Mutating a minibinder against a bacterial cAMP-binding domain

Our target is a cAMP-binding domain from Alphaproteobacteria, belonging to CRP or to a regulatory subunit of cAMP-dependent protein kinases.

The target sequence: MAGRLRENLDPGELGALEDMVARERVLQDGEILVARAAIAEESAVVVDGFLFRTICHAGRRHIVGLHVPGDCVNPGAFALARCDHDVVAAGRARVGIVPRVRLEQAIARHPRLARALWLAVLLDAAIQRKWTQVLGQLDAPRRIAHLYCELHRRLGFIGEASPRCVRTPFTQFDLGAMCGVSTVHANRAVGKLRAIDLAEIRRGTLYTRDWGALMRYARFEDSYLHPGEACRVGEPTGMPRLAARQPVPAGRAQPSA

The starting minibinder, our first template: MLEEITKMMYELEKILQKIVISYTDYSDHDGDDDDRKEKLKEFFKRFDDLVEELEEEVEENFDDDTRVEVEHNLRELKKMHQFLQKYIKR

The predicted pose of the binder on its target:
Amino acid sequence: MAGRLRENLDPGELGALEDMVARERVLQDGEILVARAAIAEESAVVVDGFLFRTICHAGRRHIVGLHVPGDCVNPGAFALARCDHDVVAAGRARVGIVPRVRLEQAIARHPRLARALWLAVLLDAAIQRKWTQVLGQLDAPRRIAHLYCELHRRLGFIGEASPRCVRTPFTQFDLGAMCGVSTVHANRAVGKLRAIDLAEIRRGTLYTRDWGALMRYARFEDSYLHPGEACRVGEPTGMPRLAARQPVPAGRAQPSA
Amino acid sequence: MLEEITKMMYELEKILQKIVISYTDYSDHDGDDDDRKEKLKEFFKRFDDLVEELEEEVEENFDDDTRVEVEHNLRELKKMHQFLQKYIKR
Repeated sequence: MAGRLRENLDPGELGALEDMVARERVLQDGEILVARAAIAEESAVVVDGFLFRTICHAGRRHIVGLHVPGDCVNPGAFALARCDHDVVAAGRARVGIVPRVRLEQAIARHPRLARALWLAVLLDAAIQRKWTQVLGQLDAPRRIAHLYCELHRRLGFIGEASPRCVRTPFTQFDLGAMCGVSTVHANRAVGKLRAIDLAEIRRGTLYTRDWGALMRYARFEDSYLHPGEACRVGEPTGMPRLAARQPVPAGRAQPSA
Repeated sequence: MLEEITKMMYELEKILQKIVISYTDYSDHDGDDDDRKEKLKEFFKRFDDLVEELEEEVEENFDDDTRVEVEHNLRELKKMHQFLQKYIKR
């Protein structure tokens, strides 16, 4: 439930994190949790499933963020700022609703929980910054590979990774929107990964026999997922002992071309 | 292309991290309170200056898709900055 936040919290702090959740809500595919321009009085924690942060601009839909289980959604509720984006379910999702006052009380009583939440926001920013680089530097097959490598790591931090696959409800349209290419281009990129025997994607689920090869193909390095630690040069295994909430990908839309 | 923008975004993240750690990392606050407050004021001002510079860079020659992404990330960082200013009481 709490994702990476729980790695650095004592039992009292973990209890406070769990007590922040006032109720659960089930979202259907495409259902809006937070509407653009709304001032939300509540944050959320993803219990199961996935959420997108989306912006509609110039007639096109941009996916500017991805929330995975354990993520805190809209922590800016304690800032009472208007959202520049919708938060929508990708497939069926279950969330725990966190009223602003409960969040504020928990932060006031538990400074280390507050620190963990704020560092999780910064981890989200690091993912978004990485995706700016990904969209500027990688072709579509590598962008798709990078997305699933990143997701595999993020799910691994919460004990949800499978050794040979990453299960998602993402459509080809979603992959295109996250990777900045058309649906047709995303479909061809998926075909390329299969043709070179690195991965097969069926109904959003990626299968691979060799994560190392896929990561090398994507030029994936996971140091940005561990802001308090650096991976060793040429060694992909330096997993941090400290963890923050997994940030969302900044897998934006169309590359500048 | 985007190397300058990502460098500035990274610096904004680092400034906020220093604010968070400086405020929440503790063993004592006796006699350090004025020095800590002055250092925090410096971090907040540096953040504001860098945001202004970054916004000028984003507006100049980026396509709409890149601008949407960077502006969204920047808005989220600014929300955190504003909250930290209020939470730390100036």

Every structure and every change in binding here comes from prediction, and none has been measured.

We begin with L2E+E13T, and predicted affinity falls sharply. Both positions lie on the binder's first helix. Glu2 rests against the target's Thr132, just as the leucine did. Glu13, however, formed a salt bridge with the target's Arg129, and the shorter, neutral threonine offers that arginine a hydrogen bond instead. The lost charge pair is a plausible cause, though we cannot separate the two mutations. We keep the template.

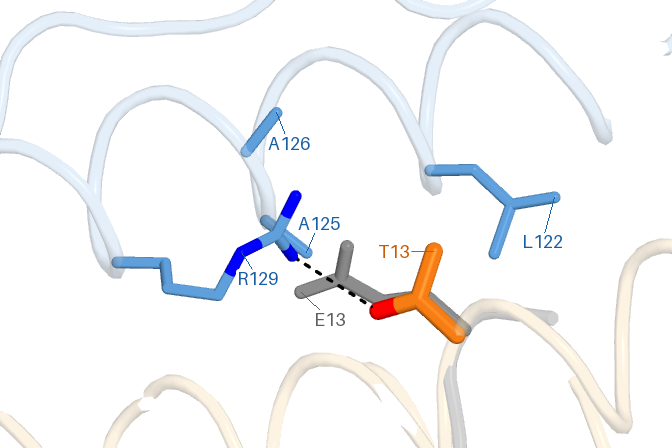
E13T is shown near the target's Leu122, Ala125 and Arg129, with the old side chain gray, the new one orange and target residues blue. Each close-up shows one of several predicted models, with close polar atoms joined by dashes; the discussion ignores those that don't recur across predictions.

Next comes Y10W+E13F+F83L, which the calculation strongly disfavors. In the template, Tyr10 and Glu13 both meet the target's Arg129, while Phe83, on the binder's third helix, lies against the target's Phe78 and Trp118. The variant cannot be placed reliably, so we have no new contacts to read. Presumably two bulky rings are a poor exchange for a tyrosine and an acid beside that arginine.

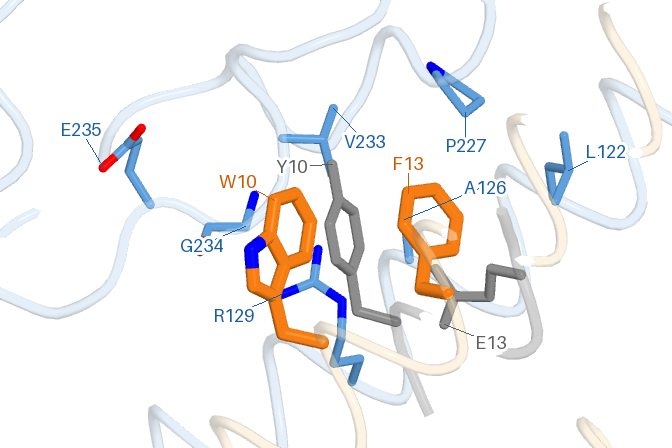
E13F and Y10W are shown with the target's Leu122, Ala126, Arg129 and Pro227.

T24G+H72N+Y87E is also computed to be very unfavorable, and again no trustworthy complex emerges. The binder's Thr24 touched the target's Arg115, and its Tyr87 covered the target's Ile107 and Trp118. Its His72 was hydrogen-bonded to Arg53 and Asp84 of the target. Shrinking two side chains and swapping a ring for a charge could hurt at any of these places.

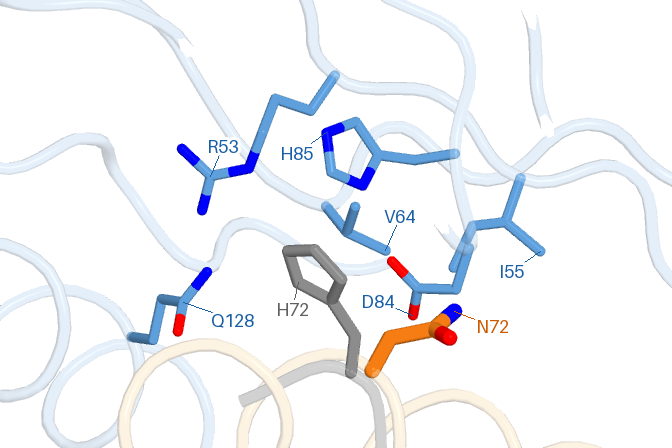
H72N, with the variant laid onto the template's pose, appears among the target's Arg53, Ile55, Val64, Asp84 and His85.

With M80L+F83Y, predicted affinity rises. On the third helix, Leu80 takes over methionine's place against the target's Trp118, Val121 and Leu122, and Tyr83 keeps a ring against the target's Phe78 and Trp118. Since the partners are unchanged, these contacts do not explain the gain. The binder's Asn73 does acquire a hydrogen bond to the backbone of the target's Ala125, perhaps a sign that the helix sits more snugly. This variant becomes the template.

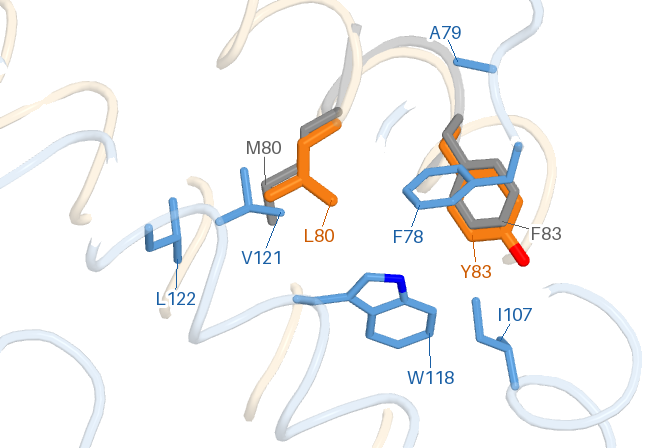
M80L and F83Y are shown against the target's Phe78, Trp118, Val121 and Leu122.

From there we try E13K+E69W+Y83F, and the calculation disfavors it. Trp69 extends the glutamate's contacts with the target's Val64 and Leu135 to include His62 and Ile63, and the binder's restored Phe83 keeps its aromatic neighbors. But Lys13 gives up the salt bridge to the target's Arg129 and lies against Leu122. The charge reversal may outweigh anything the larger ring adds.

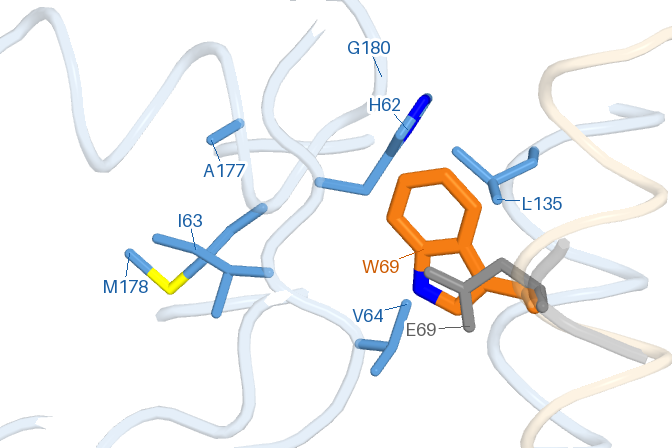
E69W is shown beside the target's His62, Ile63, Val64 and Leu135.

For K14Q+L16F+L77R, predicted affinity falls. Binder position 14 has no lasting contact either way. Phe16 reaches beyond the target's Leu122 to Trp118 and Val121, while Arg77 brings a charge to the target's small, nonpolar Ala125. The binder shifts, forming some new hydrogen bonds but losing contacts made by its own Gln17, Val20 and Ile21. Extra bulk may be displacing the first helix.

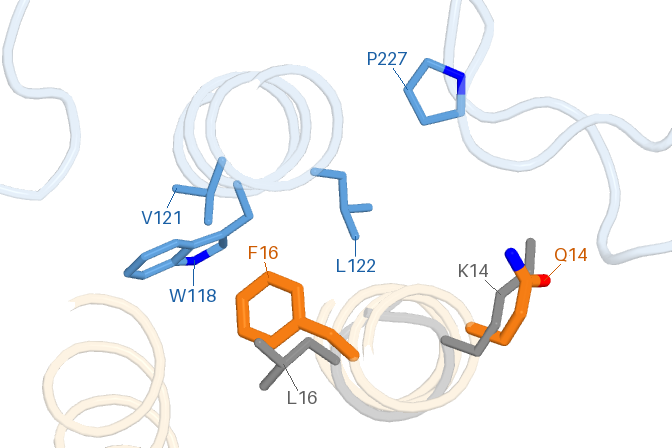
L16F and K14Q appear with the target's Trp118, Val121, Leu122 and Pro227.

D64T+V68L leaves predicted affinity essentially unchanged. Near the start of the third helix, Thr64 settles against the target's His57, which the aspartate only grazed. Leu68 keeps valine's contacts with the target's His57 and His62 but loses Ile55. Small gains and losses may cancel, and neither mutation is carried forward.

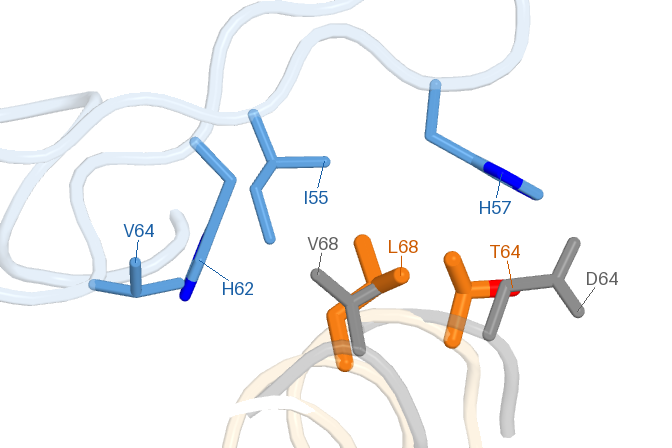
V68L and D64T are shown near the target's Ile55, His57 and His62.

The calculation is similarly indifferent to T24S+T66D+L84M. Ser24 hydrogen-bonds to the target's Arg115, which threonine leaned on, and Met84 replaces leucine against the target's Trp118. Asp66 loses only a faint contact with the target's Thr132. Two conservative exchanges that keep their partners, plus one at the margin, seem to alter little. The template stays.

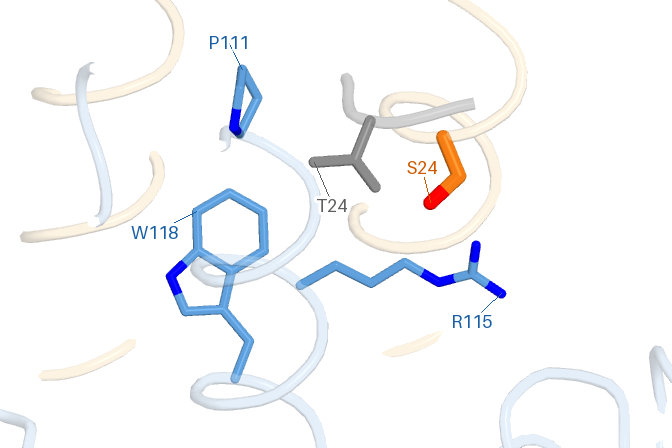
T24S is shown with the target's Pro111, Arg115 and Trp118.

Now take M9A+Y26N+Y83A, which is computed to be unfavorable. Ala9 still touches the target's Arg129, and binder position 26 has no stable partner before or after. Ala83 retains the target's Phe78 but cannot reach Trp118 as the tyrosine did. That suggests this aromatic patch wants a large side chain, although trimming the binder's Met9 may also contribute.

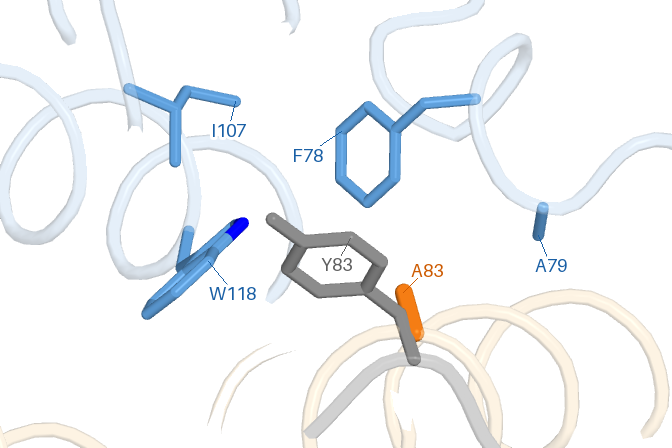
Y83A is shown facing the target's Phe78, Ala79, Ile107 and Trp118.

D64N+L80Y comes out about level with the template in the calculation. Asn64, like the aspartate, merely brushes the target's His57. Tyr80 keeps leucine's hydrophobic partners and adds a hydrogen bond to the backbone of the target's Trp118. Meanwhile the binder's Asn73 and Leu77 both let go of the target's Ala125. The ring apparently fits at a price elsewhere, and we stay with Leu80.

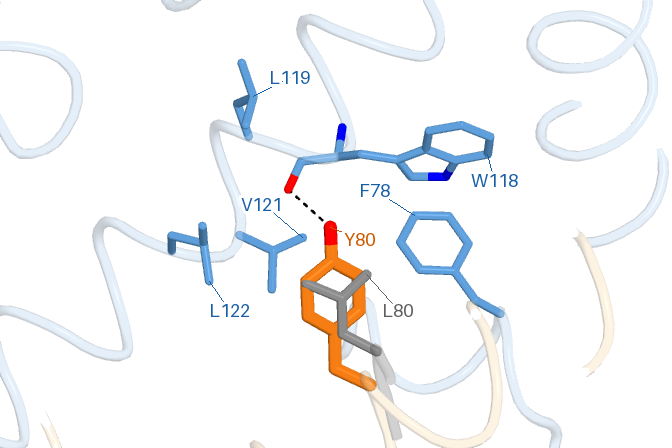
L80Y appears among the target's Phe78, Trp118, Val121 and Leu122.

With E13G+K14E, predicted affinity drops steeply. Binder position 14 again makes no steady contact. Gly13 has no side chain to pair with the target's Arg129 or to cover Ala125, and the binder's Thr6 also loses the target's Thr132 and Gln133. Removing Glu13 is the likelier cause, and glycine's tendency to destabilize helices could add to the cost.

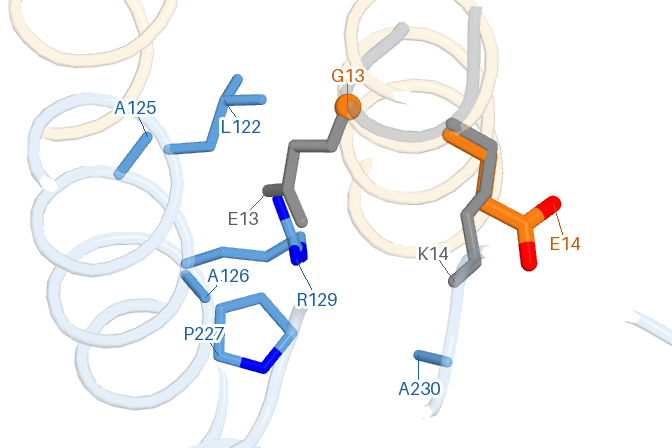
E13G and K14E are shown with the target's Leu122, Ala125, Arg129 and Pro227.

H72Y+Y83W is computed to be roughly neutral. Tyr72 preserves histidine's hydrogen bond to the target's Arg53 and trades the one to Asp84 for one to His85. Trp83 stays on the target's Trp118 but leaves Phe78 for Pro75, Gly76 and Ile107, and the binder moves somewhat. Both sites seem able to accept a different ring, but we keep the template.

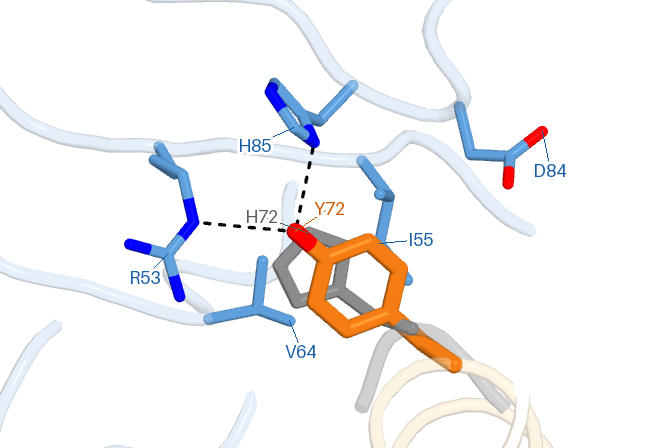
H72Y is shown amid the target's Arg53, Ile55, Val64, Asp84 and His85.

Predicted affinity hardly moves for D25A+D65V. Ala25 gives up a glancing contact with the target's Arg115. Val65 loses a salt bridge to the target's Arg60 and meets Leu135 and Gly180 instead. Either the new nonpolar contact compensates or that bridge was worth little, as is common for charge pairs exposed to water. The template is unchanged.

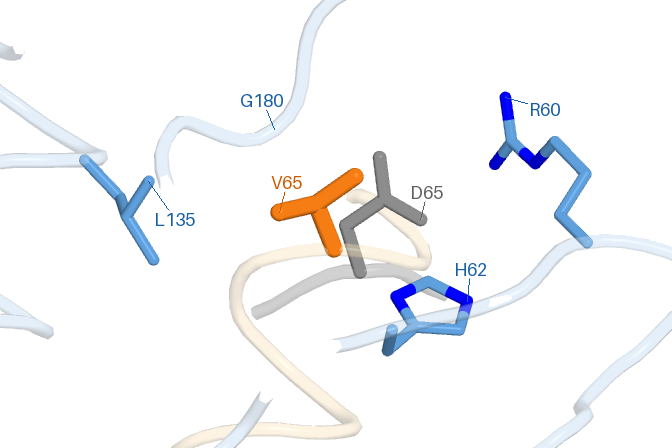
D65V appears with the target's Arg60, His62, Leu135 and Gly180.

Y26A+R67E+E69G is neither favored nor disfavored by the calculation. The binder's Tyr26 had no regular partner, and its Arg67 only skimmed the target's His57. Glu69 lay against the target's Val64 and Leu135, contact that glycine mostly forfeits. We can infer that these side chains contribute little, and we leave the mutations behind.

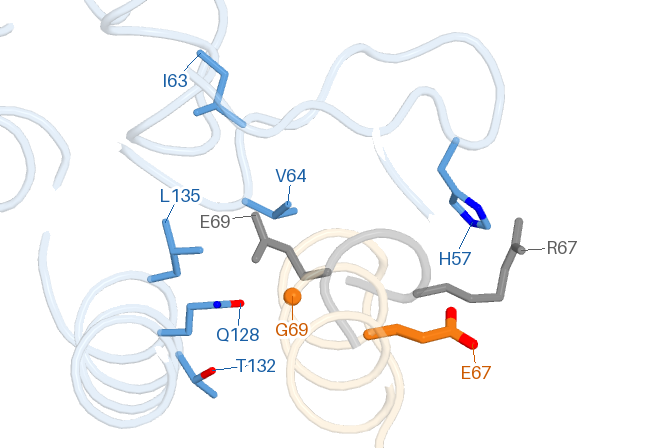
E69G and R67E are shown near the target's His57, Val64, Gln128 and Leu135.

Then we have E13Q+N73Y+R75Y, which is heavily disfavored by the calculation. Two salt bridges go, from Glu13 to the target's Arg129 and from Arg75 to the target's Asp84. The binder adopts a different pose: Gln13 hydrogen-bonds to the target's Asp124, Tyr75 has no steady partner, and Tyr73 lies on the target's Leu119, Leu122 and Leu123. A ring may not fit where asparagine met the target's Ala125 and Gln128, but the lost charges could matter as much.

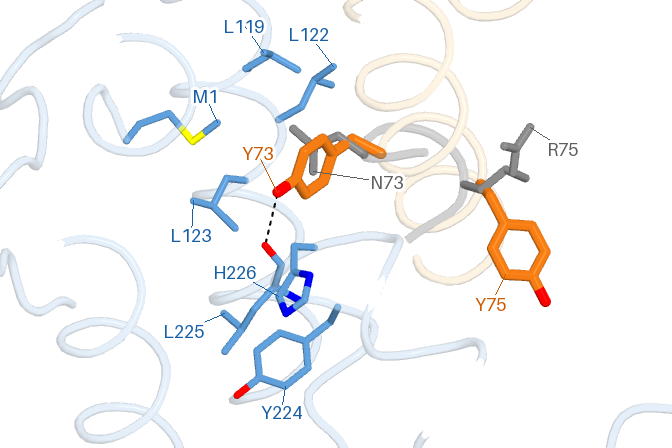
N73Y and R75Y, with the old binder laid onto the new pose, appear with the target's Leu119, Leu122, Leu123 and Leu225.

E3N+T6V+Y10K makes no appreciable difference to predicted affinity. Early in the first helix, Asn3 finds a new hydrogen bond to the target's Gln137, while Val6 keeps the target's Arg129 and Gln133 but loses Thr132. Lys10 lies along that arginine as tyrosine did, now bringing like charges together. The new bond may offset these costs. We keep the template.

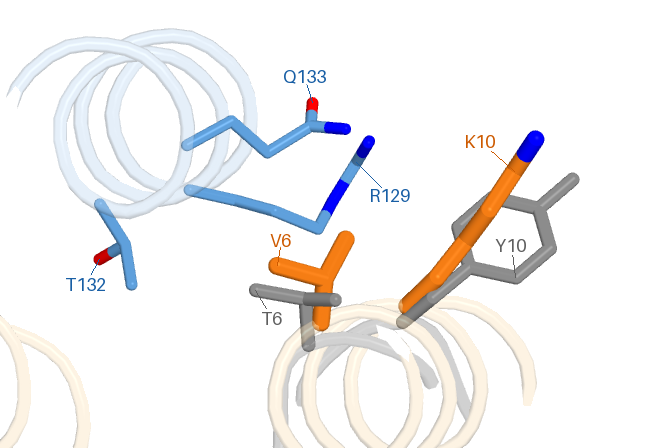
T6V and Y10K are shown beside the target's Arg129, Thr132 and Gln133.

T6M+T66L+K79I is favored by the calculation. Met6 lays a longer, less polar side chain across the target's Arg129, Thr132 and Gln133, the residues threonine touched. Leu66 reaches the target's Leu135 and Gly136, whereas Thr66 scarcely met the target at all. Ile79 replaces a charged lysine against the target's Ala81. Nearby, the binder's Arg75 exchanges its salt bridge with the target's Asp84 for a hydrogen bond to the backbone of Arg82. Added hydrophobic contact is a reasonable explanation, though no single mutation can take the credit. All three are kept.

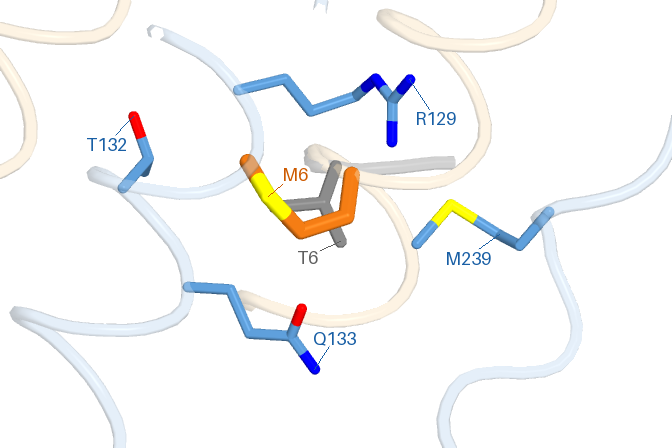
T6M is shown with the target's Arg129, Thr132, Gln133 and Met239.

The best design overall therefore carries T6M+T66L+K79I+M80L+F83Y. Its predicted affinity exceeds that of the start, and its interface is modelled with confidence.

Its sequence: MLEEIMKMMYELEKILQKIVISYTDYSDHDGDDDDRKEKLKEFFKRFDDLVEELEEEVEENFDDDLRVEVEHNLRELKILHQYLQKYIKR

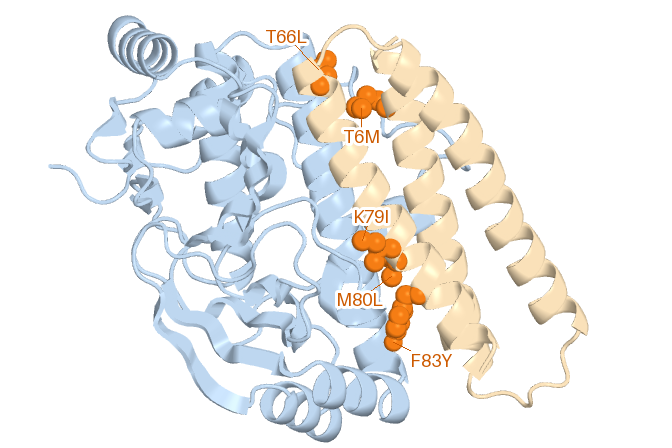
The whole final complex is shown with the target pale blue, the binder pale orange and the side chains that differ from the start as orange spheres.

So what does this target want? On the binder's first helix, the predictions favor a glutamate at position 13, paired with the target's Arg129. Every variant that replaces it, whether with threonine, phenylalanine, lysine, glycine or glutamine, is disfavored, although each carries other mutations too. The salt bridges from binder positions 65 and 75 look more dispensable.

On the third helix, the predictions favor hydrophobic cover for the target's Phe78, Trp118, Val121 and Leu122, with leucine at binder position 80, where tyrosine is also tolerated, and an aromatic ring at 83. They accept a hydrogen-bonding ring, histidine or tyrosine, at 72, and they favor nonpolar side chains at 6, 66 and 79, taken together.

What they discourage, always in combinations, is removing the binder's Glu13, cutting its rings at 72, 83 or 87 down to smaller side chains, and crowding the region around the target's Leu122 and Ala125 with rings at binder positions 16 or 73 or an arginine at 77.